# Tuning a nanobody against a plasmid stabilization system protein

The target is a plasmid stabilization system protein, or possibly one domain of it, from candidate phyla bacteria.

Target sequence: MKIVESHKFRKSFNSLDISVKRKTQKQFNLFLQNVFHPSLNTEKLEPKNKNIWSFRIDKNFRVIFTFTDKEKIYILDIGPHNIYKKIK

The binder is a 122-residue nanobody with three binding loops, CDR1 to CDR3.

Starting sequence: QVQLVESGGGLVQAGGSLRLSCAASGLTFNVLAMGWFRQAPGKEREFVAAIGLFDLTNYADSVKGRFTISRDNSKNTQYLQMNSLKPEDTAVYYCAAKEYRPGVPPGVYNYWGQGTQVTVSS

The predicted pose of the binder on its target:
Amino acid sequence: MKIVESHKFRKSFNSLDISVKRKTQKQFNLFLQNVFHPSLNTEKLEPKNKNIWSFRIDKNFRVIFTFTDKEKIYILDIGPHNIYKKIK
Amino acid sequence: QVQLVESGGGLVQAGGSLRLSCAASGLTFNVLAMGWFRQAPGKEREFVAAIGLFDLTNYADSVKGRFTISRDNSKNTQYLQMNSLKPEDTAVYYCAAKEYRPGVPPGVYNYWGQGTQVTVSS
């Protein structure tokens, strides 16, 4: 499985506190092992036909992503748990 | 097959600078981290610096503020800029890489270079 990061994700990640950056790295290690690892609380977001998913970094932050073709995952953004409302 | 090749070591006066390079070939998955370790004669190998996912860096306390790790993903090459060198920095420096593999614990470096000597004279 391969992840591809968006420009928006990198910009958001770079603005995080170092402690959140380290938690994000830890959670991505779990994510690469198993997208549905229990500690990630991975869920598909509404509306389901957009194929947008999230997983948890901690109680305050999540990553949003989508599955693409053939073992690729496109990382859309990282932010507070209301981040999905900001996607156009 | 994965190969890591270090370069840029040598002899330098205390207070001087060196830049180490590590070129990687054969990596096929997500690279979780690339880093540098060093081993002085009669001592155990110790962590120096790493650059991980999304270019997050980490340094040993003994080098923080003096050494800078960076990466050029287009060349699969990482660099260690070493400034304000001290005689205690004398060691063989090893490049290492941690590639994603199912079942491999997150703390394990899978691949190692042969090392490059850095000697800092007083």

Residues are numbered sequentially along each chain, not by an antibody convention. The site on the target combines the N-terminal strand, including Lys2, Ile3 and Glu5, with helical surface between Phe9 and Gln33. All structures and mutation effects here are computed, not measured. Each trial mutates the parent, the leading design at that point, and is compared with it.

## Trial 1: L32E+F54I

Binder Leu32, in CDR1, only brushes target Asn29 and Leu32. Binder Phe54, in CDR2, sits against target Ile3, Glu5, Phe9, Phe13 and Phe28.

The pair is predicted to be severely damaging, and the parent stays. The variant cannot be placed reliably on the target. Isoleucine may fill this largely aromatic pocket poorly, but the new charge at position 32 could also be responsible.

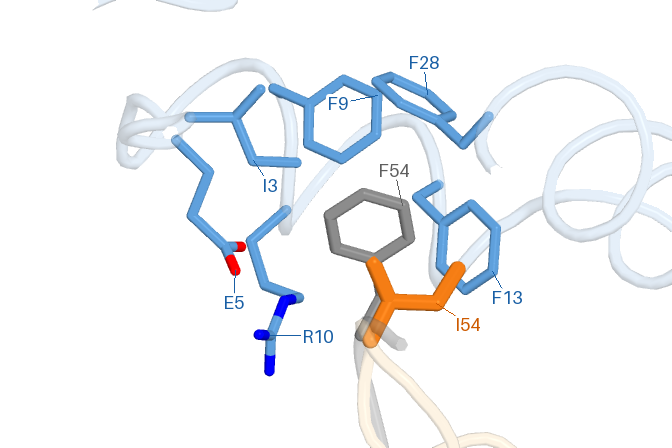
F54I, with the variant laid onto the parent's pose, near target Ile3, Glu5, Phe9, Arg10, Phe13 and Phe28 (old side chain gray, new one orange, target residues blue). These views use one predicted model apiece and draw its polar contacts as dashes; the discussion ignores those that don't recur across predictions.

## Trial 2: F29D+Y100A+P106F

Binder Phe29, in CDR1, has no stable partner. In CDR3, Tyr100 rests against target Leu32 and Gln33 and hydrogen-bonds to the Leu32 backbone, while Pro106 touches target Asn29.

Predicted affinity increases, and this variant becomes the parent. Asp29 meets target Lys2, Ala100 lies against target Asn29 and Leu32, and Phe106 spreads over target Gln25, Lys26 and Asn29. Binder Leu53 and Phe54 also gain contact with target Phe28 and Arg10, respectively, while binder Asn30 loosens from target Leu32. Broader helix coverage and an acid beside a lysine plausibly outweigh the lost hydrogen bond, though the three effects are not separated here.

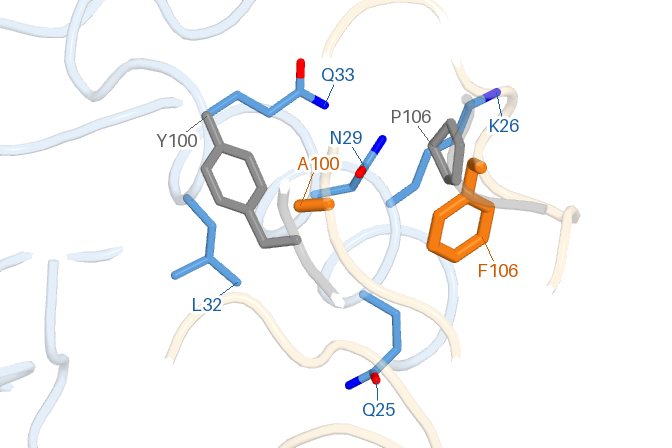
Y100A and P106F, with the old binder laid onto the new pose, beside target Gln25, Lys26, Asn29, Leu32 and Gln33.

## Trial 3: T57I+N58D

Both positions are in CDR2. Binder Thr57 makes no lasting contact, and Asn58 just reaches target Arg22.

The mutations are predicted to boost binding, and both are carried forward. Asp58 forms a salt bridge with Arg22, while Ile57 has no consistent partner. The new charge pair is the likelier explanation, although neither mutation is tested alone.

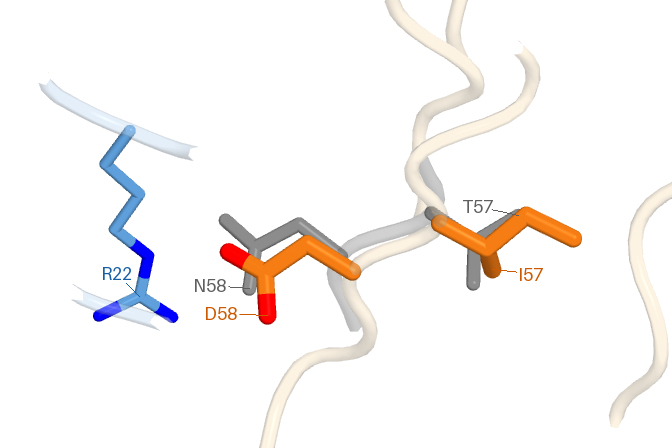
N58D and T57I, shown with target Arg22.

## Trial 4: D29V+N30G+P102T

In CDR1, binder Asp29 lies against target Lys2, and Asn30 grazes target Met1 and Leu32. Pro102, in CDR3, lightly touches target Gln33.

Predicted affinity decreases, so the parent is kept. Val29 only skims Met1 and Lys2, and Gly30 and Thr102 make marginal contacts. Losing the acid near Lys2 may matter, as may the flexibility introduced by adding a glycine and removing a proline.

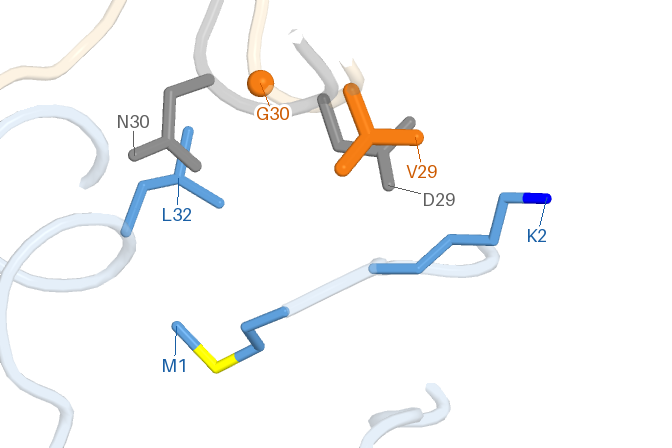
D29V and N30G beside target Met1, Lys2 and Leu32.

## Trial 5: L53F+F54Y+D55R

Binder Leu53 contacts target Phe28 and makes a backbone hydrogen bond with target Gln25. Phe54 occupies the aromatic pocket, and Asp55 forms a salt bridge with target Arg10.

This CDR2 combination is predicted to diminish binding sharply and is dropped. No dependable bound arrangement emerges. Arg55 would face a like charge, and the two larger side chains could crowd the pocket, so there are several possible causes.

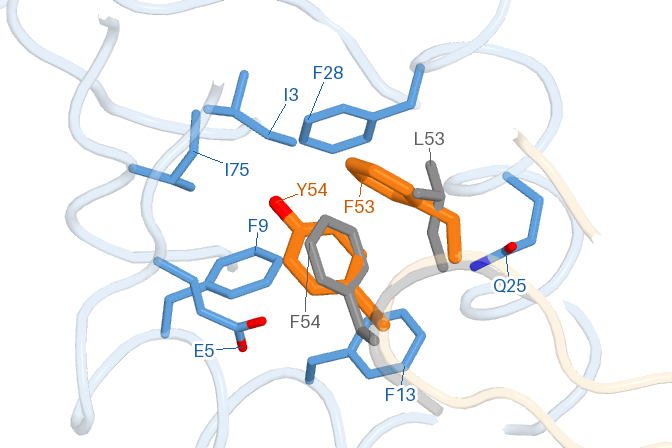
F54Y and L53F, with the variant laid onto the parent's pose, near target Ile3, Glu5, Phe9, Phe13, Gln25, Phe28 and Ile75.

## Trial 6: R101K

Binder Arg101, in CDR3, sits at the edge of the interface, in faint contact with target Asn29 and Gln33.

The swap is predicted to be tolerated, with no clear gain, and is not adopted. Lys101 keeps the same light contacts and positive charge, suggesting that arginine's guanidinium group does nothing special here.

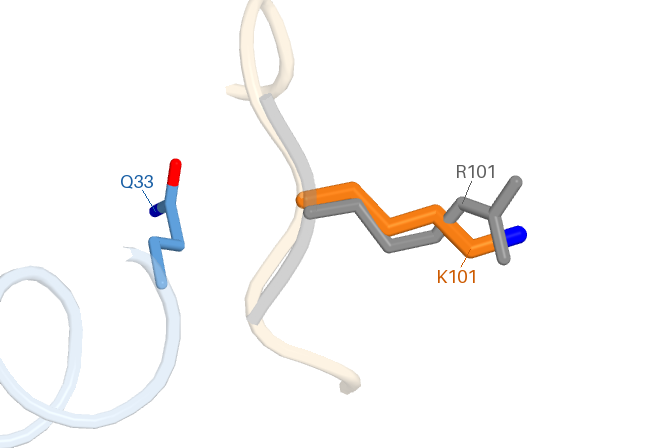
R101K beside target Gln33.

## Trial 7: A100P+R101K+F106P

In CDR3, binder Ala100 touches target Asn29 and Leu32, Arg101 is peripheral, and Phe106 covers target Gln25, Lys26 and Asn29.

Together these are predicted to be damaging, and the parent stands. Pro100 retains only Leu32 and Pro106 hardly reaches Asn29, although binder Asn30 regains target Leu32. Since R101K alone is neutral, the prolines are the likely cause, through lost helix coverage or a more constrained loop.

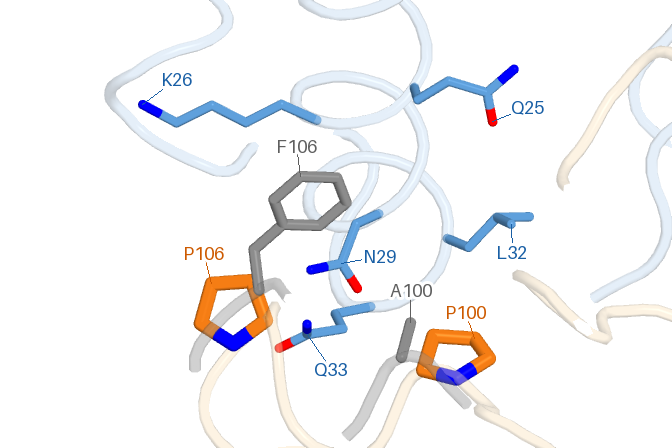
A100P and F106P beside target Gln25, Lys26, Asn29, Leu32 and Gln33.

## Trial 8: N30W+F54L

Binder Asn30 is loosely associated with target Met1 and Leu32, while Phe54 fills the pocket between the target's strand and helices.

Predicted affinity decreases steeply, and neither mutation is kept. Trp30 settles against target Leu32. Leu54 retains target Phe9, Phe13 and Phe28, adds Thr24, Gln25 and a backbone hydrogen bond with Arg10, but loses Ile3 and Glu5. Binder Leu53 and Ile57 gain contacts, whereas Ala100 and Phe106 lose some. Either mutation may shift the binder into a poorer fit despite the new contacts.

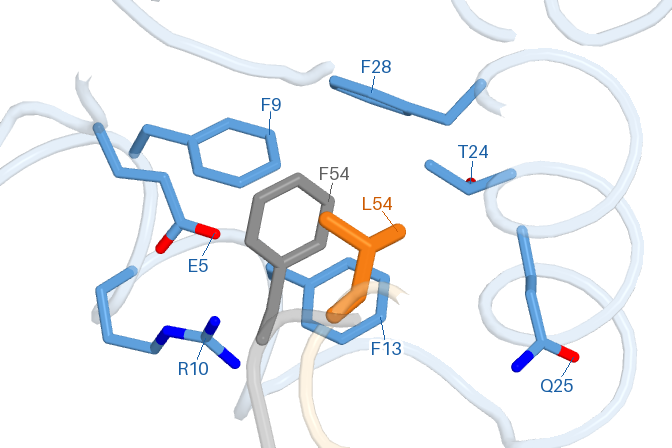
F54L among target Glu5, Phe9, Arg10, Phe13, Thr24, Gln25 and Phe28.

## Trial 9: D55I+R101Q

Binder Asp55 pairs with target Arg10, and Arg101 brushes target Asn29 and Gln33.

The variant is predicted to bind much more weakly and is set aside. Ile55 cannot form the salt bridge and scarcely meets Arg10, while Gln101 stays marginal. The broken charge pair is the more obvious suspect, but position 101 also loses its charge.

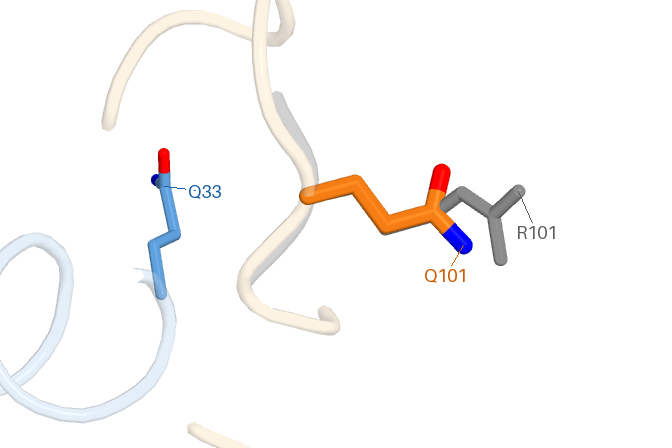
R101Q beside target Gln33.

## Trial 10: G52H

Binder Gly52, in CDR2, makes only glancing contact with target Gln25.

Predicted affinity is essentially unchanged, and the parent keeps its glycine. His52 also just grazes Gln25, and binder Leu56 picks up target Ile18. There appears to be room for a side chain here, but histidine makes little use of it.

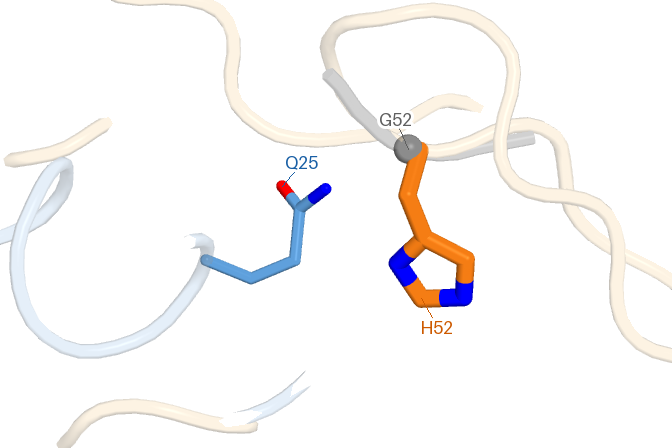
G52H beside target Gln25.

## Trial 11: D29E+G52H

Binder Asp29 rests against target Lys2, and Gly52 lies near target Gln25.

This pair is predicted to diminish binding and is not retained. Glu29 makes only weak contact with Met1 and Lys2. His52 presses on Gln25, while binder Leu53 loses its hydrogen bond to that residue and Phe106 loses target Gln25 and Lys26. Several binder residues move against target Leu32. Because G52H alone is neutral, the longer acid, by itself or combined with the histidine, probably disturbs the fit.

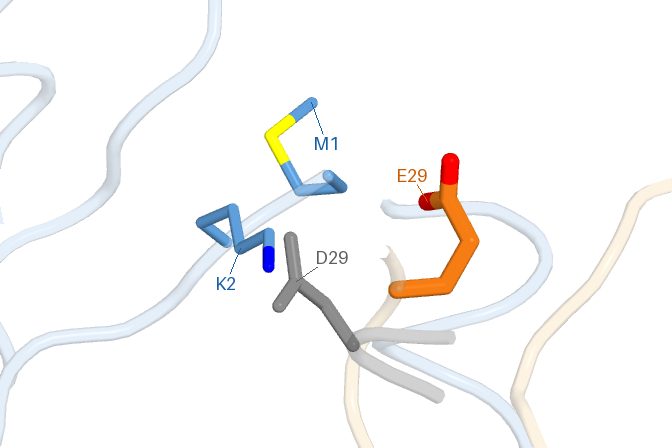
D29E beside target Met1 and Lys2.

## Trial 12: F54Q

Only binder Phe54 changes, the residue nestled among target Ile3, Glu5, Phe9, Phe13 and Phe28.

The mutation is predicted to be highly damaging, so phenylalanine stays. The variant has no well-defined position on the target. A flexible polar amide is presumably a poor substitute for a nonpolar ring among these phenylalanines, and this single change points to Phe54 as an anchor.

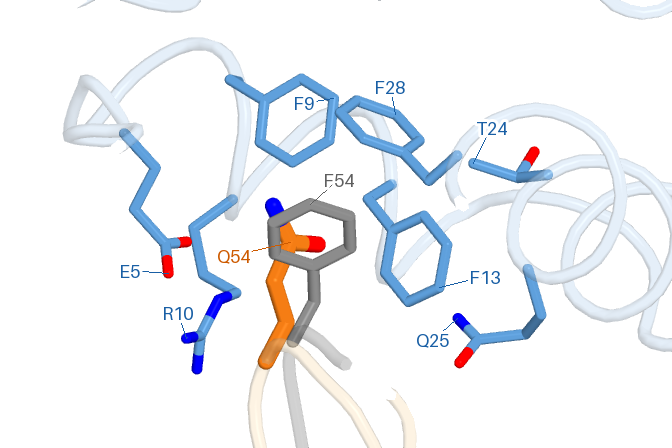
F54Q, with the variant laid onto the parent's pose, near target Glu5, Phe9, Arg10, Phe13, Thr24, Gln25 and Phe28.

## Trial 13: N110Q

Binder Asn110, late in CDR3, has no persistent contact with the target.

Lengthening it to glutamine is predicted to be advantageous, and the variant becomes the parent. Gln110 has no persistent partner either, so its contacts do not explain the gain.

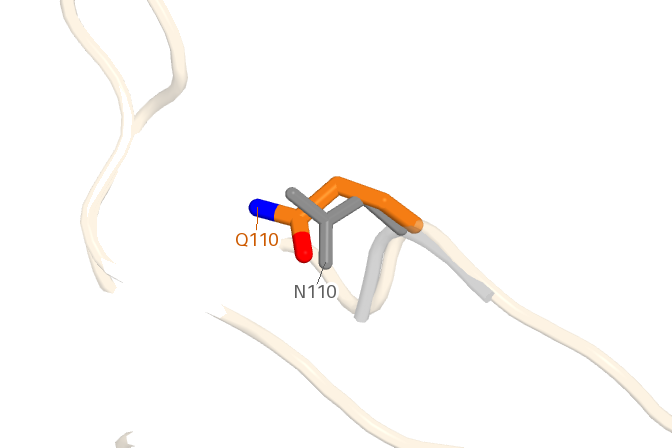
N110Q, with no target residue close enough to draw.

## Trial 14: D29W+D55G+D58V

Binder Asp29 touches target Lys2, while Asp55 and Asp58 form salt bridges with target Arg10 and Arg22, respectively.

Predicted affinity decreases, leaving the parent in place. Trp29 and Gly55 have no regular partners, and Val58 only skims Arg22. Binder Leu56, Ala100 and Pro102 also lose contacts, though Asn30 gains target Leu32 and Arg101 gains a backbone hydrogen bond with target Gln33. Reduced charge complementarity is a reasonable explanation, but each acid's share is unknown.

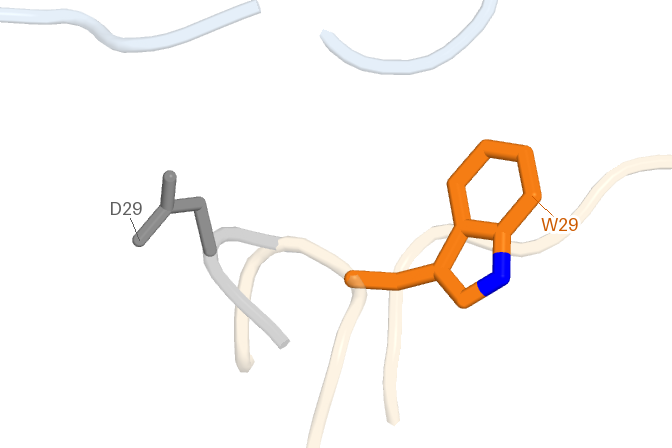
D29W, with the old binder laid onto the new pose and no target residue close enough to draw.

## Trial 15: F54H+P102Y+F106S

Binder Phe54 sits in the pocket, Pro102 now rests against target Gln33, and Phe106 spans target Gln25, Lys26 and Asn29.

A large drop in affinity is predicted, and the variant is discarded. His54 hydrogen-bonds to target Glu5 and keeps the three phenylalanines but loses Ile3. Ser106 hydrogen-bonds to Asn29, and Tyr102 hardly meets Gln33. Binder Leu53 also loses its hydrogen bond with Gln25. The new polar bonds apparently cannot make up for the lost nonpolar packing.

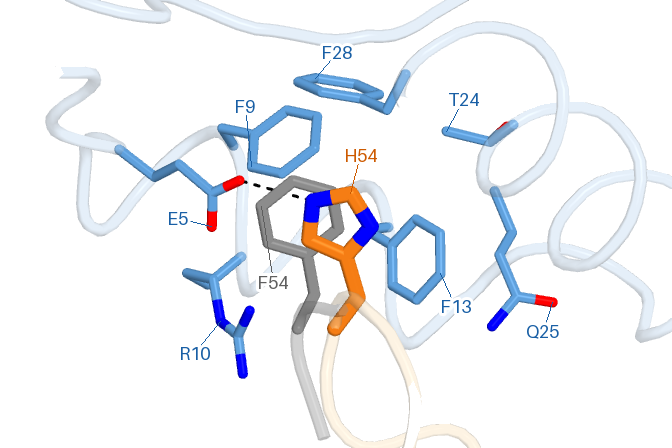
F54H among target Glu5, Phe9, Arg10, Phe13, Thr24, Gln25 and Phe28.

## Trial 16: D55E+R101E

Binder Asp55 is paired with target Arg10, and Arg101 lies loosely by target Asn29 and Gln33.

The two glutamates are predicted to diminish binding and are not carried forward. Glu55 preserves the salt bridge and Glu101 keeps the same faint contacts, so the contacts do not account for the loss. The longer acid or the charge reversal could be involved.

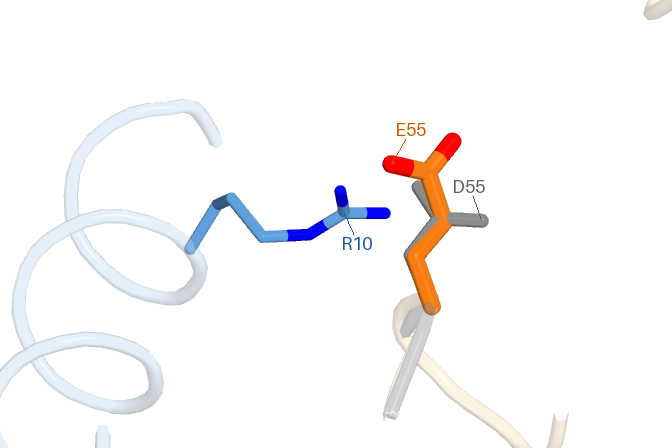
D55E beside target Arg10.

## Trial 17: F106P

Binder Phe106, lying across target Gln25, Lys26 and Asn29, returns to the proline of the starting sequence.

Predicted affinity decreases markedly, and the parent is retained. Pro106 makes no sustained contact. This isolated reversal suggests that the ring's broad coverage of the helix matters, and that P106F contributes to the gain in trial 2.

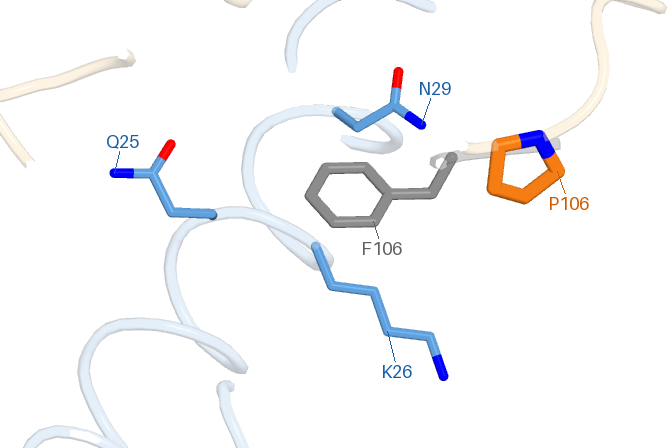
F106P beside target Gln25, Lys26 and Asn29.

## The resulting design

The best design comes from trial 13 and carries F29D+T57I+N58D+Y100A+P106F+N110Q. It is predicted to bind far better than the starting nanobody, with a confidently modelled interface.

Final sequence: QVQLVESGGGLVQAGGSLRLSCAASGLTDNVLAMGWFRQAPGKEREFVAAIGLFDLIDYADSVKGRFTISRDNSKNTQYLQMNSLKPEDTAVYYCAAKEARPGVPFGVYQYWGQGTQVTVSS

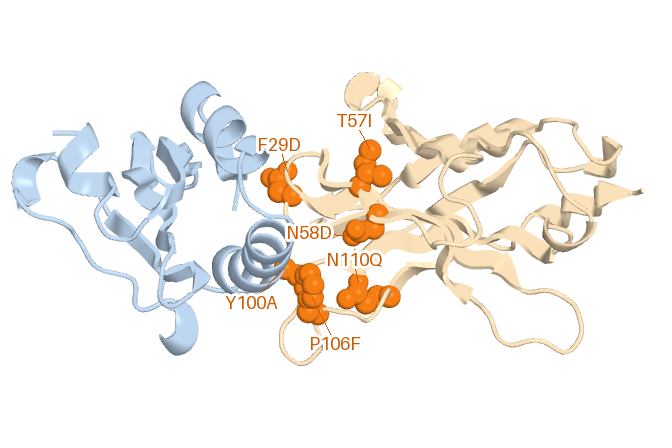
The final complex, with the target pale blue, the binder pale orange and side chains that differ from the start as orange spheres.

## What this target wants from a binder

The predictions favor phenylalanine at two binder positions, each supported by a single mutation. Phe54 fills the pocket formed by target Ile3, Glu5, Phe9, Phe13 and Phe28, and Phe106 covers target Gln25, Lys26 and Asn29.

Around these anchors, the predictions favor aspartates facing basic residues: binder Asp55 with target Arg10, Asp58 with Arg22, and Asp29 near Lys2. That evidence comes from combined mutations and is less certain. Binder Leu53 and Leu56 add nonpolar packing along the helix, and the compact Ala100 and Pro102 fit against its far end. Glutamine is favored over asparagine at binder position 110, for no evident reason, while Lys101 and His52 are each neutral alone.

Above all, avoid replacing Phe54: every variant that does so, even with another ring, is predicted to bind far worse. The predictions also argue against shrinking Phe106 or removing the aspartates, and give no support for lengthening Asp29 or Asp55 to glutamate.